# A nanobody against a rhodanese domain

The target is a rhodanese domain-containing protein from Silvanigrellales. The site combines a helical surface with neighboring loops, mixing charged, polar and hydrophobic side chains.

Target sequence: MKKSEITIDEFALLKERNAKILIVDVREEWEYEVAHLPQSFLLTEKNFEQTVANSKNVECVIVVCHHGLRSMNATLYLRENGVGNARSLKGGIDAYSAKLDNSVPRY

Starting nanobody: QLQLVESGGGLVQAGGSLRLSCTASGSADSMAWFRQGPGKEREFVAYINRDGTITVYADSVKGRFTISRDNAKNTLYLQMNSLKSEDTAVYYCAALNRREIHKEVWGKGTRVTVSS

The two are predicted to dock like this:
Amino acid sequence: MKKSEITIDEFALLKERNAKILIVDVREEWEYEVAHLPQSFLLTEKNFEQTVANSKNVECVIVVCHHGLRSMNATLYLRENGVGNARSLKGGIDAYSAKLDNSVPRY
Amino acid sequence: QLQLVESGGGLVQAGGSLRLSCTASGSADSMAWFRQGPGKEREFVAYINRDGTITVYADSVKGRFTISRDNAKNTLYLQMNSLKSEDTAVYYCAALNRREIHKEVWGKGTRVTVSS
């Protein structure tokens, strides 16, 4: 369980040291269009295989949703499908906006 | 769209057992149980992959709960043994398909109350 989650503080440390990461958003498209983390992309069926391939070139794949709940099922699914470095962002985009980057709208 | 209906919740004494079911309107790649206790945030309980070869449990339920699925019936199960008052919660079924990976589906939940 611990290896499948990442806290906001741990995520901040990855960003501070410029770690190579992917940030995948597993919310609905309309949610992504309203607000999303910088440099994140919406995970879809079309980009799933490319995402798996690209995960091999990064330290961690950060899986985000609004509050960190929906992303747990998606994280475990990704890990089972070749993304062994997938980790769910605890607290989601809401916690990120509140704690790290107020410019990301909360809704 | 995929629809999920949980059943099997009820009142049970501590130390007892209960089996929850979740019937899906179609097939799902991965399925999971979550729960929300009184005054608490919703939390992960258990996960199972499509063919049942991979399961993951929250530490708080490991050894007491067993997740399983019957794909012929599109049904997910949660066998809950050695129940504790801390297991009192509304239990939610969730399902994910790769074709709609950004549209995880949730049921409306089934209530489990564990009395001392």

All structures and binding effects described here come from prediction, and none is measured. Residues are numbered sequentially along each chain, without an antibody numbering scheme. Each candidate makes two substitutions in the parent sequence, the best nanobody so far, so its outcome belongs to the pair.

## CDR3 and the target's loops and helices

The first candidate changes arginine 98 to tryptophan and histidine 102 to arginine, both in CDR3, the third binding loop. Arg98 lies against target Phe48 and Tyr77, forms a salt bridge with Glu49, and hydrogen-bonds to Tyr77 and Asn81. His102 touches target Arg27 and Thr44 and shares a backbone hydrogen bond with Glu28. The pair is computed to be strongly unfavorable. No reliable binding geometry emerges, though losing the salt bridge is a plausible cost.

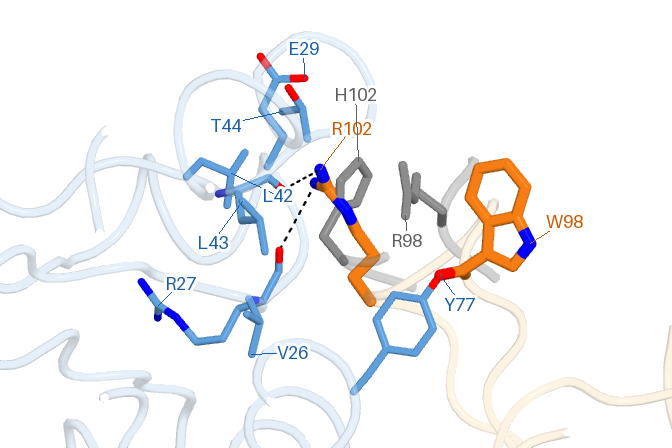
Arginine 98 to tryptophan and histidine 102 to arginine near target Arg27, Thr44 and Tyr77, with old side chains gray, new ones orange and target residues blue. Only one of the repeated predictions is pictured each time, with dashes for its possible hydrogen bonds; the text follows the consensus of the predictions, so the two can differ.

Next, alanine 94 to glycine accompanies arginine 98 to alanine. Ala94 only grazes target Asn73, whereas Arg98 spans Phe48, Glu49 and Tyr77. This candidate is expected to be a much weaker binder and cannot be placed with confidence. Alanine is presumably too short to replace the arginine's contacts.

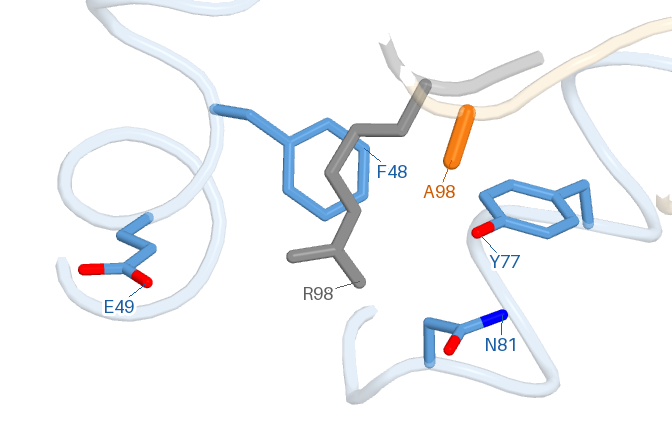
Arginine 98 to alanine, with target Phe48, Glu49, Tyr77 and Asn81.

Histidine 102 to aspartate and lysine 103 to arginine alter residues resting on target Arg27 and Thr44, and on Glu28, respectively. The substitutions are expected to reduce affinity. Arg103 still meets Glu28, but Asp102 only skims the target's loops, and binder Arg98 loses its hydrogen bond to Tyr77. A short carboxylate may be poorly suited beside target Glu28 and Glu29.

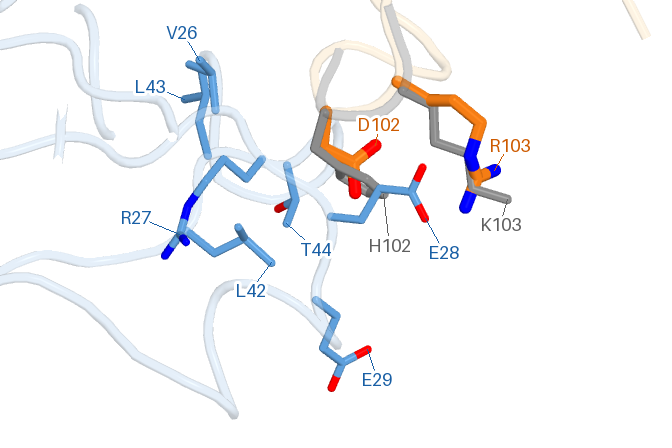
Histidine 102 to aspartate and lysine 103 to arginine, beside target Arg27, Glu28 and Glu29.

Arginine 99 to leucine, at a contact with target Glu45, comes with histidine 102 to phenylalanine, beside target Arg27 and Thr44. Together they are predicted to destabilize the complex greatly. The binding mode is uncertain, but two nonpolar replacements may fit these polar surroundings badly.

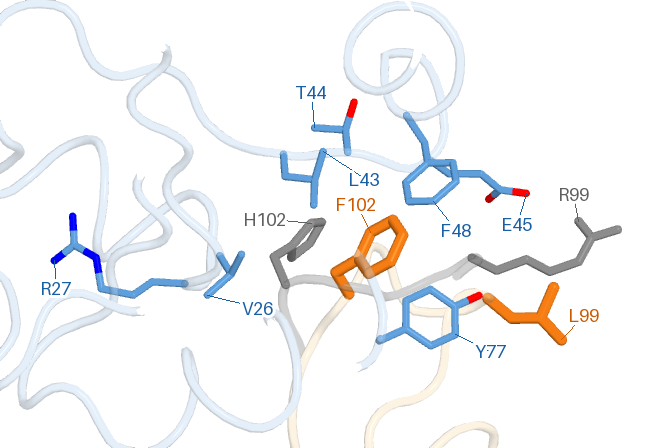
Arginine 99 to leucine and histidine 102 to phenylalanine, near target Arg27, Thr44 and Glu45.

## The target helix from Asn73 to Glu80

Tyrosine 47 to glutamate and arginine 50 to proline lie in and around CDR2. Tyr47 covers target Asn73, Leu76 and Tyr77 and hydrogen-bonds to Glu80, which Arg50 scarcely reaches. The result is computed to be highly unfavorable, with no dependable pose. Likely liabilities include losing the ring, placing an acid near Glu80, and constraining the backbone with proline.

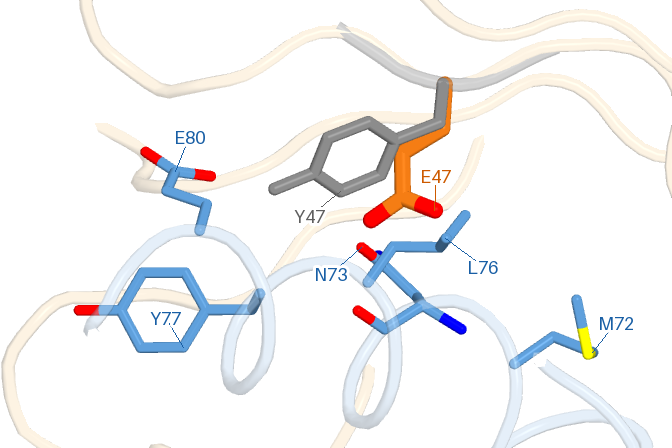
Tyrosine 47 to glutamate, laid onto the parent's pose near target Leu76, Tyr77 and Glu80.

Another candidate combines tyrosine 47 to leucine with glutamate 104 to isoleucine. Both original residues touch target Asn73, Glu104 through a hydrogen bond. A large reduction in affinity is expected. The new contacts cannot be trusted, but neither aliphatic side chain could replace the original hydrogen bonds.

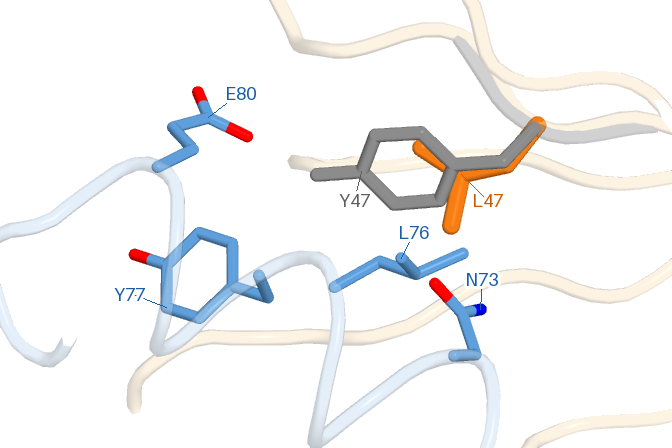
Tyrosine 47 to leucine, overlaid on the parent's pose beside target Asn73, Leu76 and Glu80.

Alanine 32 to glycine and leucine 96 to valine each remove a carbon. Ala32 brushes target Asn73, while Leu96 sits against Asn73, Ala74 and Tyr77. This candidate is expected to be a weaker binder. Gly32 remains marginal and Val96 misses Ala74, suggesting that reach matters. Binder Ser30 and Arg98 each lose a hydrogen bond, although Asp29 gains one.

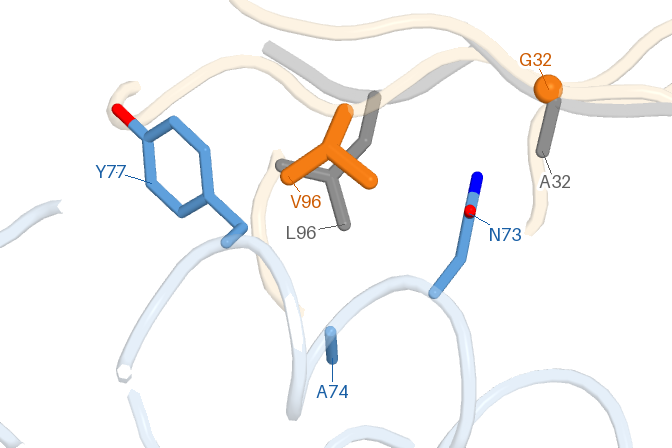
Alanine 32 to glycine and leucine 96 to valine, facing target Asn73, Ala74 and Tyr77.

Leucine 96 to phenylalanine changes the same helix contact, while arginine 99 to leucine changes the neighbor of target Glu45. The pair is predicted to destabilize the complex. Leu99 keeps its contact, but Phe96 loses target Asn73, and binder Arg98 loses its hydrogen bonds to Tyr77 and Asn81. The bulkier ring may shift CDR3.

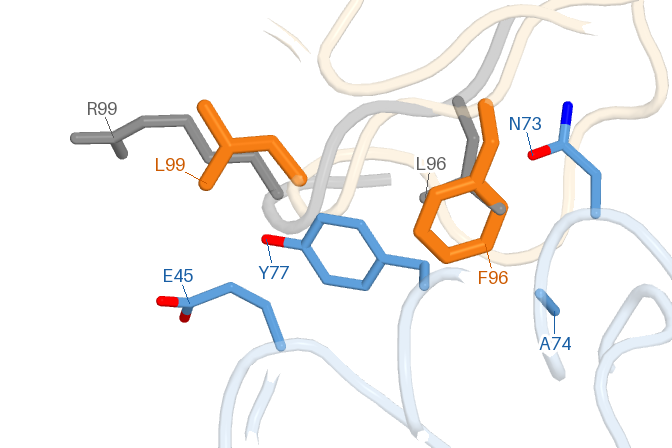
Leucine 96 to phenylalanine and arginine 99 to leucine, with target Glu45, Asn73 and Tyr77.

## Around target Phe48 and Glu49

Arginine 98 to isoleucine and arginine 99 to lysine replace the partners of target Glu49 and Glu45, respectively. The combination is computed to be unfavorable. Ile98 still meets target Phe48 and Tyr77, and Lys99 meets Glu45, but the salt bridge disappears and binder Ile101 loses some packing. Hydrophobic contact alone seems insufficient at position 98.

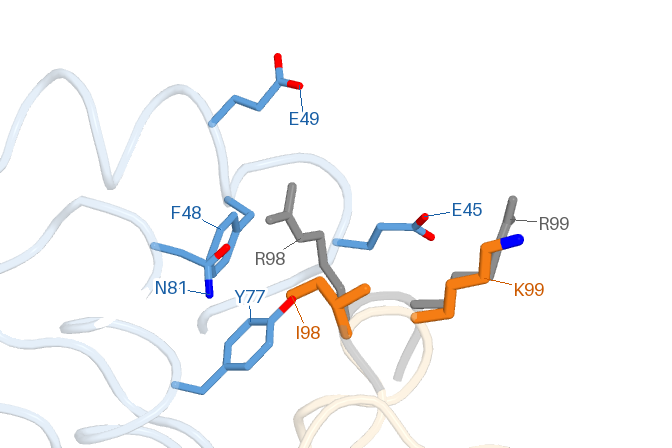
Arginine 98 to isoleucine and arginine 99 to lysine, near target Glu45, Phe48 and Glu49.

Leucine 96 to histidine and arginine 98 to methionine affect two residues that lean on target Tyr77. They are expected to reduce affinity sharply, and no convincing pose remains. Methionine lacks arginine's charge, and histidine may be awkward in the space leucine fills.

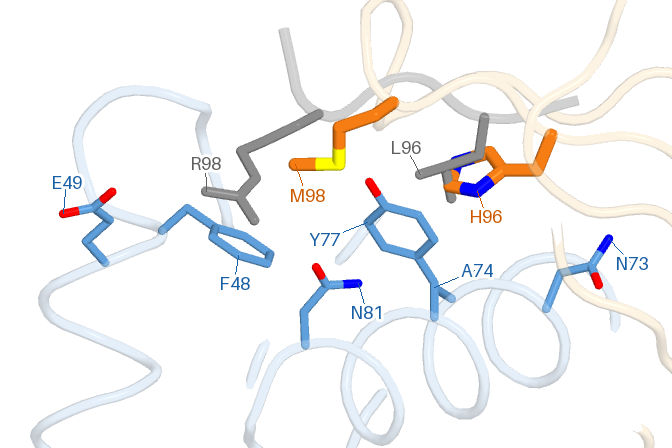
Leucine 96 to histidine and arginine 98 to methionine, with target Glu49, Ala74 and Tyr77.

Arginine 98 to valine and histidine 102 to tyrosine revisit the contacts with target Glu49 and Arg27, respectively. A far weaker binder is expected. Its placement is unresolved, so the short, uncharged valine and the larger ring both remain possible causes.

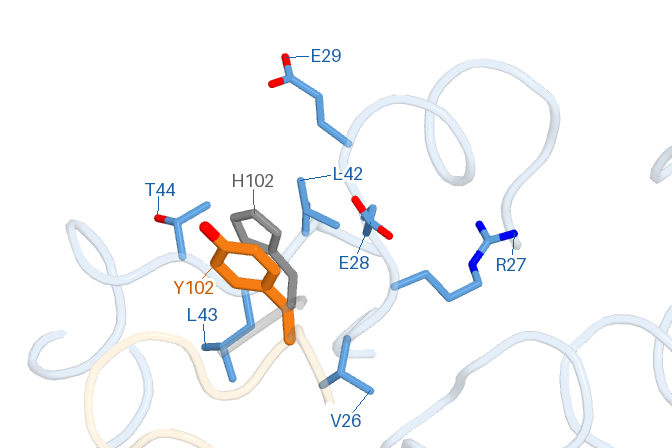
Histidine 102 to tyrosine, among target Arg27, Glu28, Leu43 and Thr44.

Arginine 98 to valine recurs with asparagine 49 to histidine. Binder Asn49 rests on target Glu80, while Arg98 pairs with target Glu49. Marked destabilization of the complex is predicted, again without a trustworthy geometry. The shared valine is a reasonable suspect, though it is never tested alone.

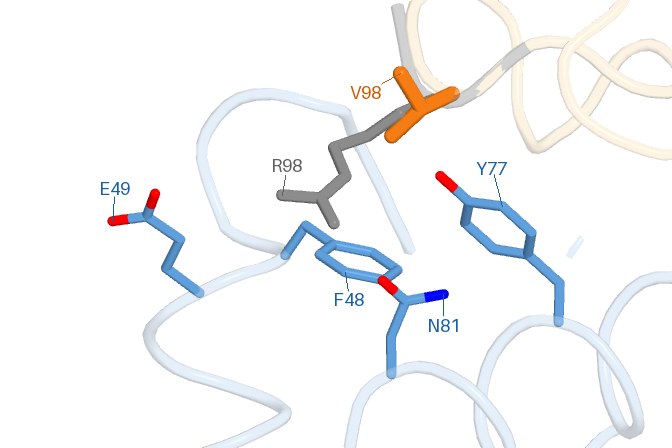
Arginine 98 to valine, beside target Phe48, Glu49 and Tyr77.

Arginine 98 to histidine and arginine 99 to glutamate change the residues facing target Glu49 and Glu45. This pair is computed to be unfavorable. His98 touches target Phe48 and hydrogen-bonds to Tyr77 but makes no salt bridge, and Glu99 hardly reaches Glu45. This acidic patch probably prefers positive partners.

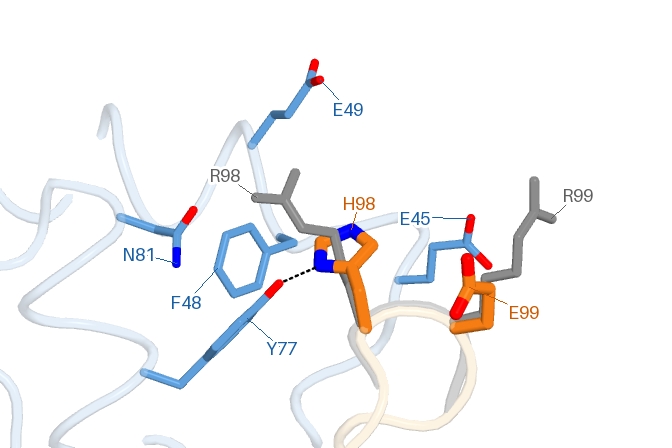
Arginine 98 to histidine and arginine 99 to glutamate, near target Glu45, Glu49 and Tyr77.

## The helix face and its neighboring loops

Tyrosine 47 to tryptophan is paired with glutamate 104 to threonine. Tyr47 lies along the target helix and hydrogen-bonds to Glu80, while Glu104 bonds to target Asn73. The substitutions are expected to enhance affinity, and both enter the parent sequence. Trp47 covers target Asn73, Leu76 and Tyr77 and now supplies a hydrogen bond to Asn73, while Thr104 contacts Arg70. The indole's broad surface and NH donor may help offset binder Arg98's lost hydrogen bonds to Tyr77 and Asn81, but the threonine could also contribute.

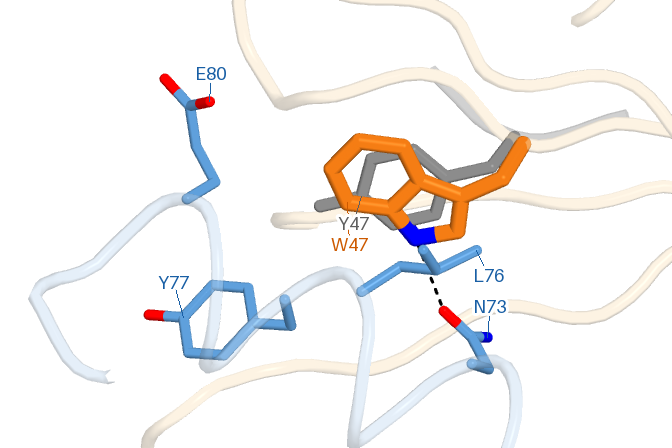
Tyrosine 47 to tryptophan, against target Asn73, Leu76, Tyr77 and Glu80.

In this new parent, leucine 96 to valine and lysine 103 to glutamate alter contacts with the target helix and target Glu28, respectively. The candidate is predicted to destabilize the complex severely. Val96 again misses Ala74, and Glu103 only brushes Val26 and Glu28. Reduced packing and repulsion from Glu28 plausibly outweigh the contacts gained elsewhere.

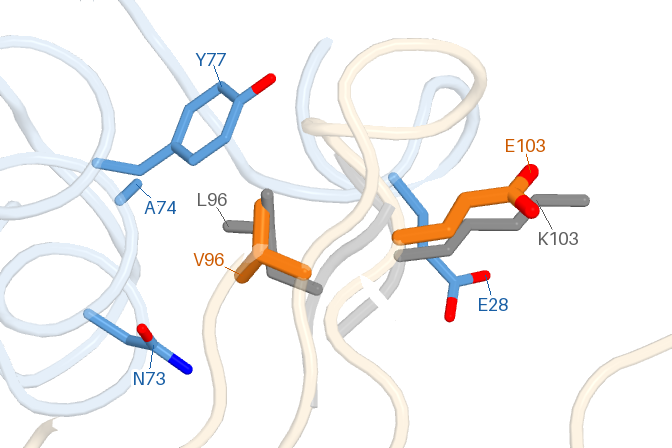
Leucine 96 to valine and lysine 103 to glutamate, with target Glu28, Ala74 and Tyr77.

Aspartate 29 to serine, in CDR1, joins arginine 99 to serine. The original residues touch target Tyr77 and Glu45, respectively. Affinity is expected to fall steeply. Both serines make only glancing contact, and binder Trp47 and Ile101 lose packing, so the longer side chains may help seat the whole interface.

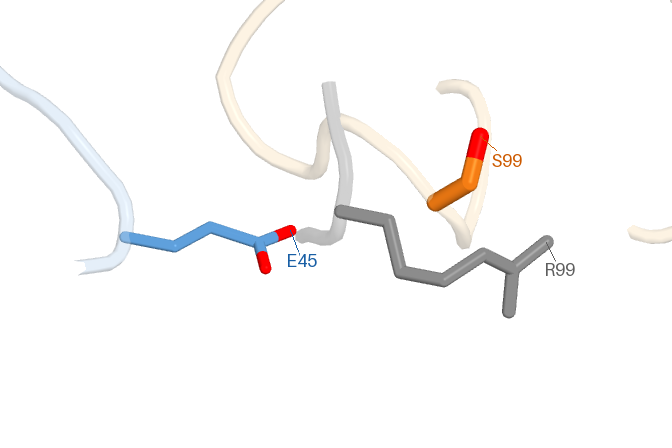
Arginine 99 to serine near target Glu45, with the parent laid onto the new pose.

Isoleucine 54 to methionine, in CDR2, accompanies histidine 102 to arginine. Ile54 touches target Glu80, and in this parent His102 rests on target Val26. The pair is computed to be favorable and is carried forward. Met54 keeps the Glu80 contact, while Arg102 lies across target Val26, Arg27, Leu42 and Leu43 and hydrogen-bonds to the backbones of Arg27 and Leu43. Bridging two loops may explain the gain, despite binder Trp47 losing contact with Tyr77. Arg102 also appears in the first candidate, whose poor prediction may therefore reflect its Trp98 or its different parent.

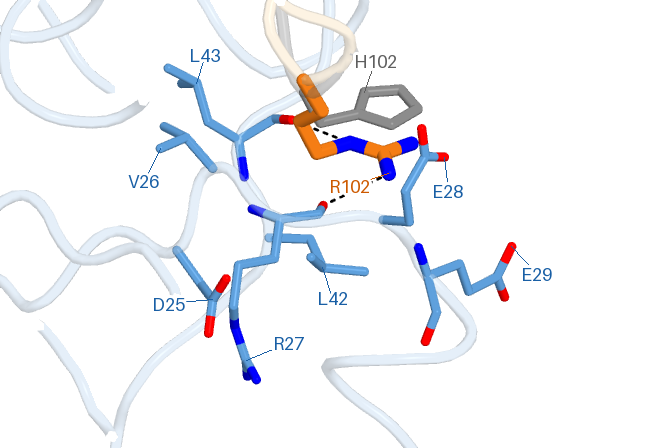
Histidine 102 to arginine, among target Val26, Arg27, Leu42 and Leu43.

## The interface as a whole

The best design carries tyrosine 47 to tryptophan, isoleucine 54 to methionine, histidine 102 to arginine and glutamate 104 to threonine. It is expected to be a much stronger binder than the starting nanobody, and its interface is predicted with confidence.

Final sequence: QLQLVESGGGLVQAGGSLRLSCTASGSADSMAWFRQGPGKEREFVAWINRDGTMTVYADSVKGRFTISRDNAKNTLYLQMNSLKSEDTAVYYCAALNRREIRKTVWGKGTRVTVSS

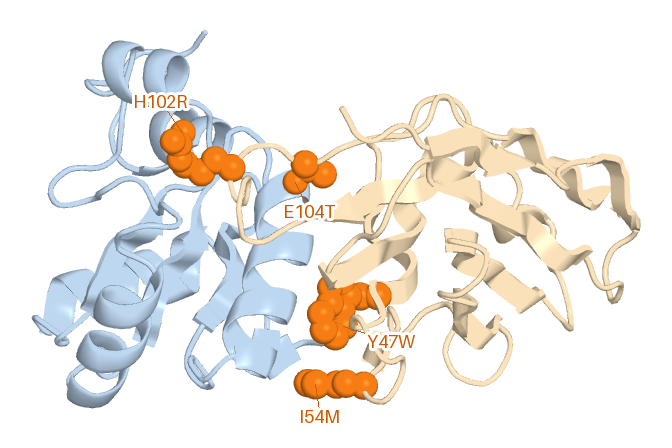
The final complex, with the target pale blue, the binder pale orange and the substituted side chains as orange spheres.

Along the target helix, the predictions favor a large aromatic hydrogen-bond donor at binder position 47, paired with threonine at 104, and a leucine at 96 that reaches Asn73, Ala74 and Tyr77. They favor arginine at 98, combining packing against target Phe48 and Tyr77 with a salt bridge to Glu49. At 102 they favor arginine's long reach to the backbone of the target's loops, in company with methionine at 54.

The predictions disfavor candidates that replace Arg98, shrink or enlarge Leu96, remove the ring at 47, or shorten both 29 and 99 to serine. They also argue against acids at binder positions 47, 99, 102 and 103, all near target glutamates. Because every substitution comes with a partner, each of these single-position preferences remains an inference.